User: What is the starting design, and how does it sit on its target?

Expert: The target is a TGS domain-containing protein from the PVC group: MKNSKPSRRTISIPTSDTLLARAFNQSGYLSFLTVGGKENRAWPIRAGTTAWEAAGTIHTDIQKGFIRAEVIGFADLIAAGGETQAKRAGKQRLELKTYVMQDYDVVNFRFNK

The starting binder is: GARRRFPLEEFIEIARAMREKGEEELLEEFQELAKAIIRAVATGTEPDFPISEEAKRRLRDFFREHLSDDRAARMIRMFQLED

This is the structural model for those sequences.
């Protein structure tokens, strides 16, 4: 993977065509995190992937039995000092199937087995 | 499986130490390095660490001062902070 570290530049105001191109063509891979137990894992998804689709990345049973996604942002997790602390700080969100995943979401999927 | 694993607990412990010492700017830099590791793990690619030489030095110094020698060496190696 090549690091792209852009120089600071004067940035022109985007036109509507430029904004549409960014919405469609800047879509790339994001990462979400599953934590807990003995293994913490990172998973690739395309930008625009819903929580329901992301659950299927892990296992179809999670997608099939989907109830909700319990989500903490990575920065919030780190700043709070862990999952328990982030929950106490009110940083955990409960999201439905249609939630569009954000980069570095820390997710616990609740599902019927 | 070892695929897609990353050392979350170590990242949390380091971030906590930075926060306790009031190193908010260094914590922001560290979070970006942690994200680079996470992205590399998720995609099966090599990480890239877009930080200045000054930030590298500050991170090395922080790790050596506040972590055990063994853990400091592991973090320096992981984030490619060798001199």
């Amino acid at each position: 993977m090549k690091n792209s570290k852009p120089s600071r530049r004067t940035i022109s105001i985007p036109t509507s065509d430029t904004l549409l191109a960014r919405a469609f063509n800047q879509s790339g891979y994001l990462s979400f995190l599953t934590v807990g137990g003995k293994e913490n894992r990172a998973w690739p998804i395309r930008a625009g992937t819903t929580a329901w689709e992301a659950a299927g990345t892990i296992h179809t049973d999670i997608q099939k039995g989907f109830i909700r996604a319990e989500v903490i942002g990575f920065a919030d997790l780190i700043a709070a000092g862990g999952e328990t602390q982030a929950k106490r700080a009110g940083k955990q969100r409960l999201e439905l199937k249609t939630y569009v995943m954000q980069d570095y979401d820390v997710v616990n999927f609740r599902f019927n087995k | 499986g070892a695929r897609r694993r990353f050392p979350l607990e170590e990242f949390i412990e380091i971030a906590r130490a930075m926060r306790e010492k009031g190193e908010e700017e260094l914590l922001e830099e560290f979070q970006e390095l942690a994200k680079a590791i996470i992205r590399a793990v998720a995609t099966g690619t090599e990480p890239d660490f877009p930080i200045s030489e000054e930030a590298k030095r500050r991170l090395r110094d922080f790790f050596r001062e506040h972590l055990s020698d063994d853990r400091a060496a592991r973090m320096i190696r992981m984030f490619q902070l060798e001199d």

All structures and binding effects here are computed, not measured. The binder's N-terminal loop makes backbone hydrogen bonds with target N40, R41 and A42. Its first helix meets target L77 and G81, while its second lies across L33, F74 and Y104. Binder R39 forms a salt bridge with target D103.

User: Does A15->R strengthen the binder's hold?

Expert: No, predicted binding stays roughly where it was. On the first helix, alanine only grazes target I78. Arginine reaches I78 and A79, but binder Q31 loses I78, perhaps an even trade. The starting design remains the running best.

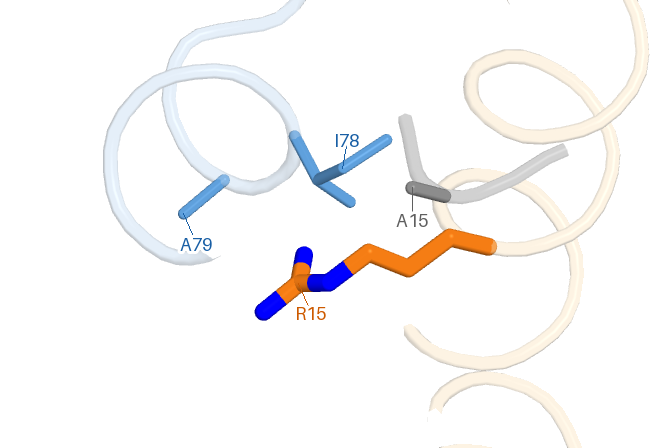
A15->R beside target I78 and A79, with the old side chain gray, the new one orange and target residues blue. Dashes in these pictures mark polar contacts in a single prediction; only those that persist from model to model count as bonds in the text.

User: What happens to binding with A42->W?

Expert: Predicted binding falls sharply. This second-helix alanine nestles against target A42, W43 and P44. Tryptophan trades W43 for S31, the binder shifts, and its N-terminal loop loses hydrogen bonds to target R41 and A42. The ring is probably too bulky here.

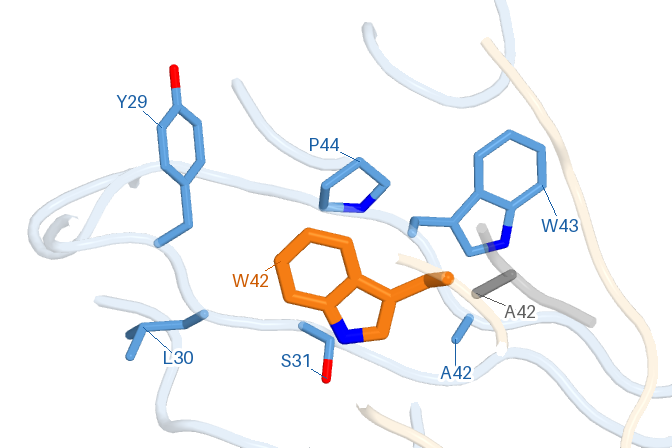
A42->W with target S31, A42, W43 and P44.

User: Should I worry about R16->I + K35->R?

Expert: Yes, binding is predicted to worsen greatly. Isoleucine rests on target G81, which R16 only brushed from the first helix. On the second, R35 keeps lysine's contacts with target F74 and Y104. Yet the binder moves, losing backbone bonds to target N40 and R41. Neither substitution can be singled out.

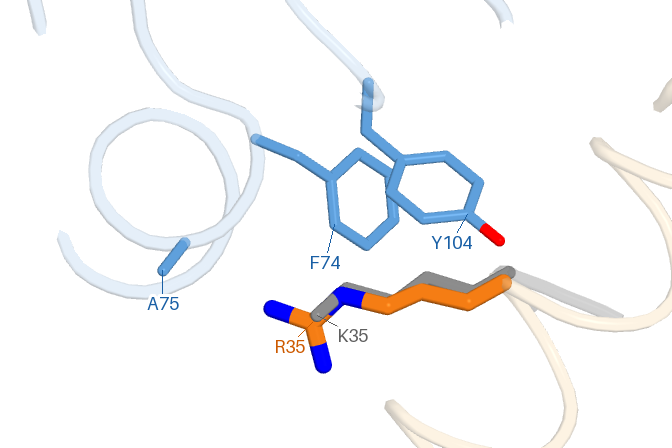
K35->R with target F74, A75 and Y104.

User: How does R16->L + I38->Y compare with the running best?

Expert: It is predicted to bind far worse. L16 skims target I78 and G81. In the second helix, Y38 meets the same target L33, F74 and Y104 as isoleucine, but the binder shifts and loses N-terminal hydrogen bonds. Tyrosine may crowd this hydrophobic patch, though the pairing leaves that uncertain.

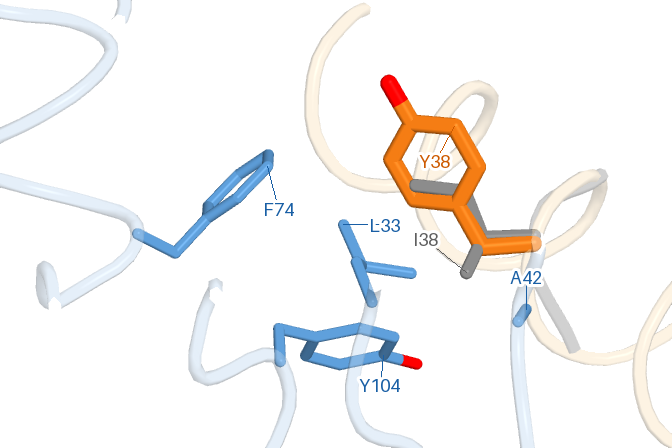
I38->Y with target L33, F74 and Y104, the old binder overlaid on the new pose.

User: Is A42->V better or worse than the running best?

Expert: Worse; predicted binding drops, though less than with tryptophan. Valine gains target F24 and loses W43, and the displaced binder again gives up backbone bonds to target R41 and A42. Even a modest enlargement seems too much.

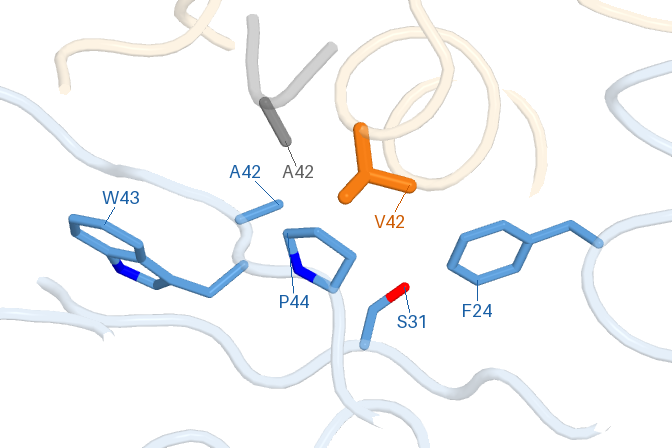
A42->V with target F24, A42, W43 and P44.

User: Does R4->G tighten binding?

Expert: No, the prediction is about the same. Glycine gives up arginine's packing against target A42, W43 and P44 but keeps the backbone bond to A42. This loop position apparently contributes mainly through its main chain.

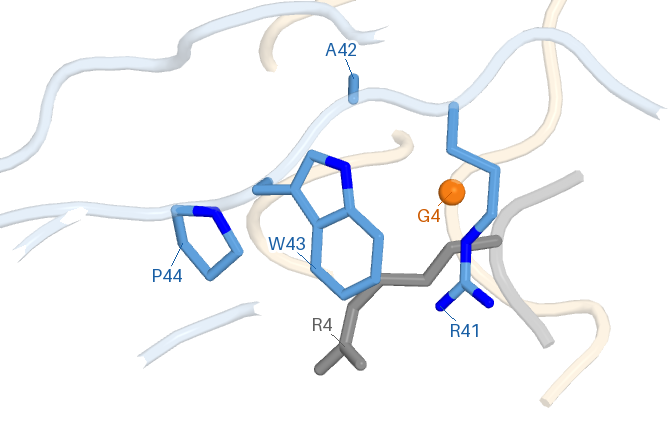
R4->G with target A42, W43 and P44.

User: What would I12->R do?

Expert: Predicted binding decreases greatly. Isoleucine on the first helix lies against target G81; with arginine, no reliable placement emerges, so its contacts are unknown. A long, charged side chain plausibly fits poorly against that exposed backbone and the nearby hydrophobic residues.

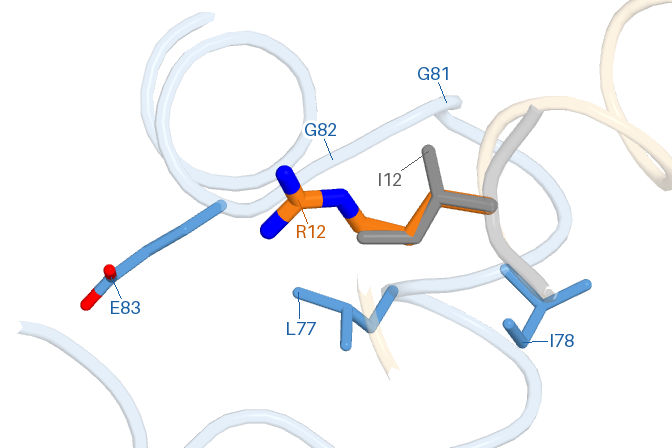
I12->R near target L77, I78 and G81, the variant overlaid on the earlier pose.

User: Could L8->Q wreck binding?

Expert: Yes, the prediction is far worse. This first-helix leucine touches target V35, N40 and L77, whereas the glutamine variant has no dependable bound arrangement. Burying a polar amide in place of a hydrocarbon is probably costly.

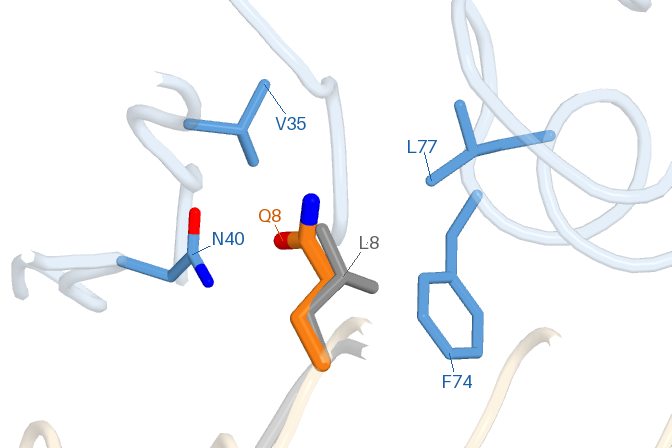
L8->Q near target V35, N40 and L77, the variant overlaid on the earlier pose.

User: How does I12->Q + A34->L compare?

Expert: Modelled binding is much weaker. Q12 still meets target G81, and L34 on the second helix adds I78 to alanine's contact with F74. But the binder shifts and sheds N-terminal hydrogen bonds. Polarity at 12, bulk at 34, or both could be responsible.

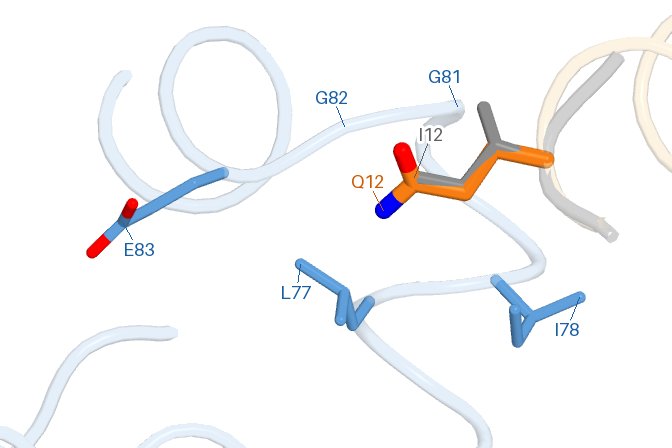
I12->Q with target L77, I78 and G81, the old binder overlaid on the new pose.

User: Would K35->Q + V41->A bind better or worse?

Expert: Neither; it is predicted to be about the same. Q35 preserves the contacts with target F74 and Y104, and second-helix A41, like valine, hardly reaches target A42. Some N-terminal bonds disappear while binder I12 gains target L77. Lysine's charge looks dispensable.

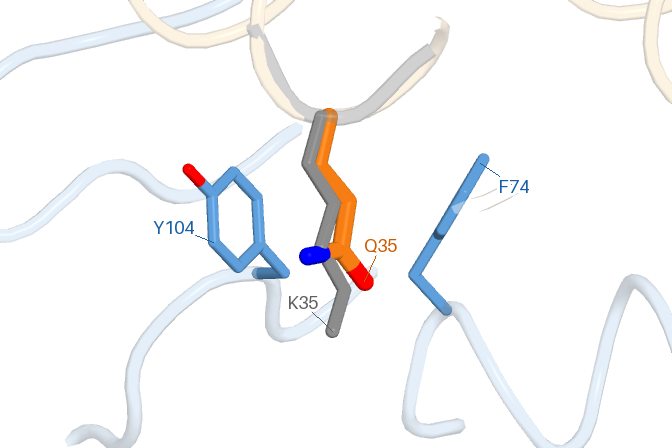
K35->Q with target F74 and Y104, the old binder overlaid on the new pose.

User: Does I12->A strengthen the hold?

Expert: No, predicted binding gets much weaker. Alanine touches target I78 as well as G81, but in a shifted pose lacking backbone bonds to target R41 and A42. Position 12 seems to need hydrophobic bulk to seat the helix.

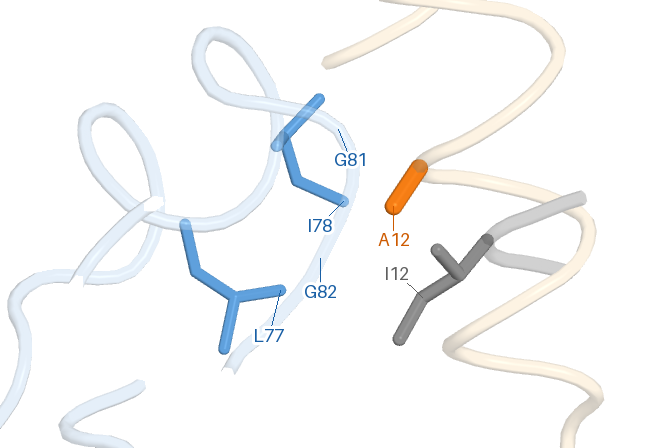
I12->A with target L77, I78 and G81.

User: What happens with F6->Q + S52->T?

Expert: Predicted binding drops steeply, and the binder's placement becomes uncertain. In the N-terminal loop, F6 covered target L33, N40, R41 and A42, while loop residue S52 had no stable contact. Losing hydrophobic packing at 6 is the likelier cause, though it isn't isolated.

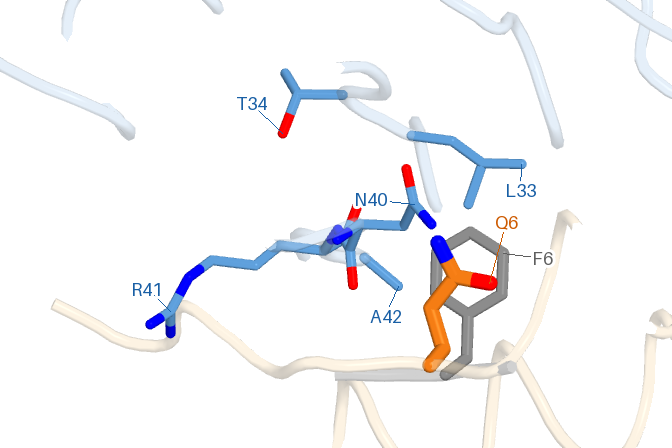
F6->Q near target L33, N40, R41 and A42, the variant overlaid on the earlier pose.

User: Should K35->M worry me?

Expert: No, it is predicted to enhance binding, and it becomes the running best. Methionine keeps lysine's packing on target F74 and Y104 and its backbone bond to Y104. Binder L8 trades target V35 for F74, while I12 gains target L77 and Q31 gains target A75. A flexible, nonpolar chain probably suits these aromatic rings better than lysine or glutamine.

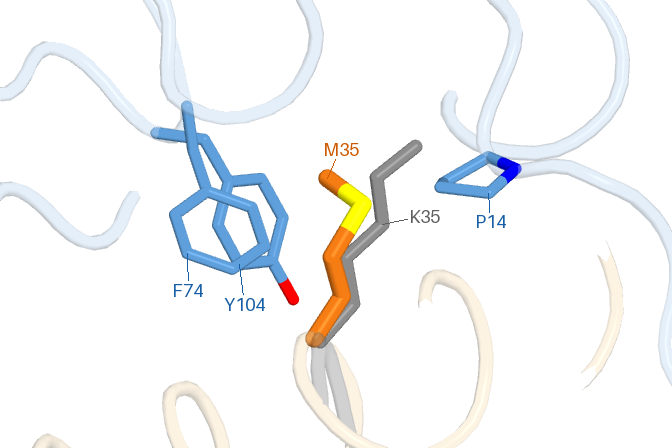
K35->M with target F74 and Y104, the old binder overlaid on the new pose.

User: How does adding T43->F compare with the running best?

Expert: It is predicted to bind comparably. Threonine on the second helix makes no lasting contact, whereas phenylalanine reaches target Y29 and P44. The contacts don't explain why this brings no gain. Only K35->M carries forward.

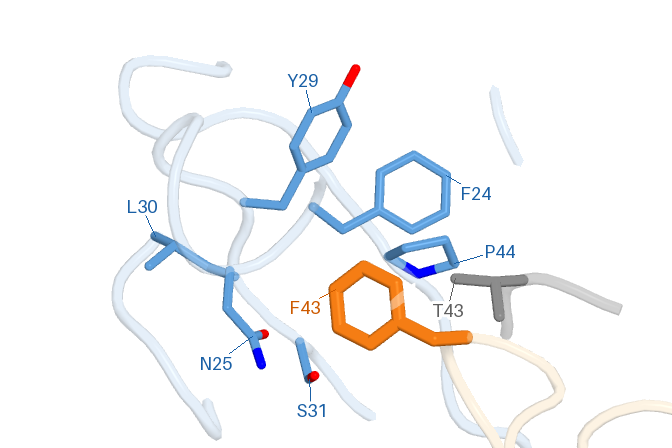
T43->F with target Y29 and P44.

User: Is adding F6->V + I12->L better or worse?

Expert: Better; predicted binding improves, making this the running best. Valine gives up packing on target N40 and R41, but keeps L33 and A42 and makes a backbone bond with N40. Leucine adds target I78 to isoleucine's L77, G81 and G82. Binder L8 gains target L33, while binder E9 loses a hydrogen bond to N40. Both positions stay hydrophobic and may fit more snugly, but this step cannot divide the credit.

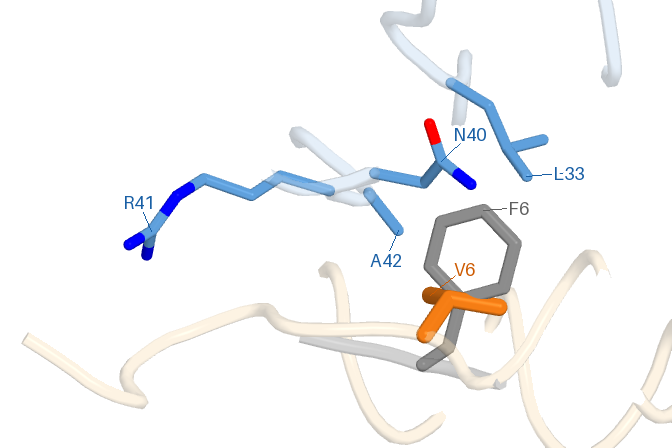
F6->V with target L33, N40, R41 and A42.

User: Does adding E9->P strengthen binding?

Expert: No, predicted binding hardly changes. Early in the first helix, where proline is often tolerated, both residues merely skim target N40. Binder R39 gains contacts with target N25 and L30 without evident benefit, and E9 stays.

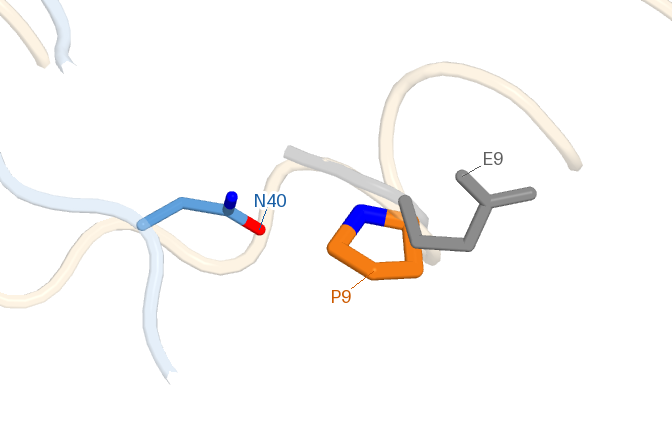
E9->P with target N40, the old binder overlaid on the new pose.

User: Which design is best overall, and what does this target want?

Expert: The best carries F6->V + I12->L + K35->M and is predicted to bind far better than the start, with a confidently modelled interface: GARRRVPLEEFLEIARAMREKGEEELLEEFQELAMAIIRAVATGTEPDFPISEEAKRRLRDFFREHLSDDRAARMIRMFQLED

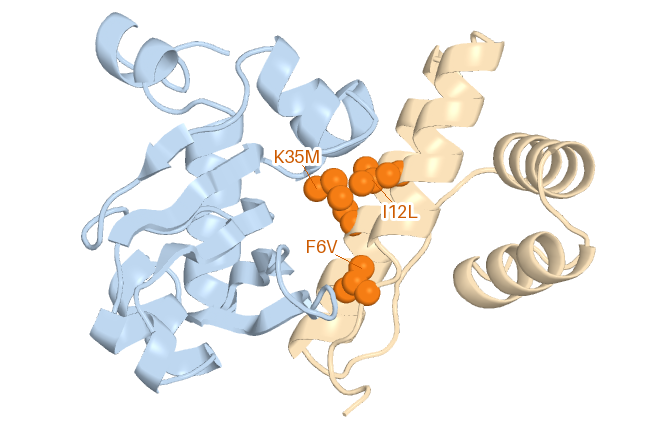
The final complex, target pale blue and binder pale orange, with the changed side chains as orange spheres.

The predictions favor a hydrophobic core of binder residues: V6 against target L33 and A42, L8 and L12 against target L77 and its neighbors, and M35 and I38 against target F74 and Y104. Around it, the N-terminal backbone bonds to target N40, R41 and A42, and binder R39 pairs with target D103.

They favor keeping binder position 42 as small as alanine, and avoiding a polar residue at 8 or a charged or tiny one at 12. Glutamine at 6 or 12, leucine at 34, arginine at 35, tyrosine at 38 and replacements of R16 are suspect, though only from paired substitutions. Binder positions 4, 9, 15 and 43 tolerate the changes tried, without predicted gain.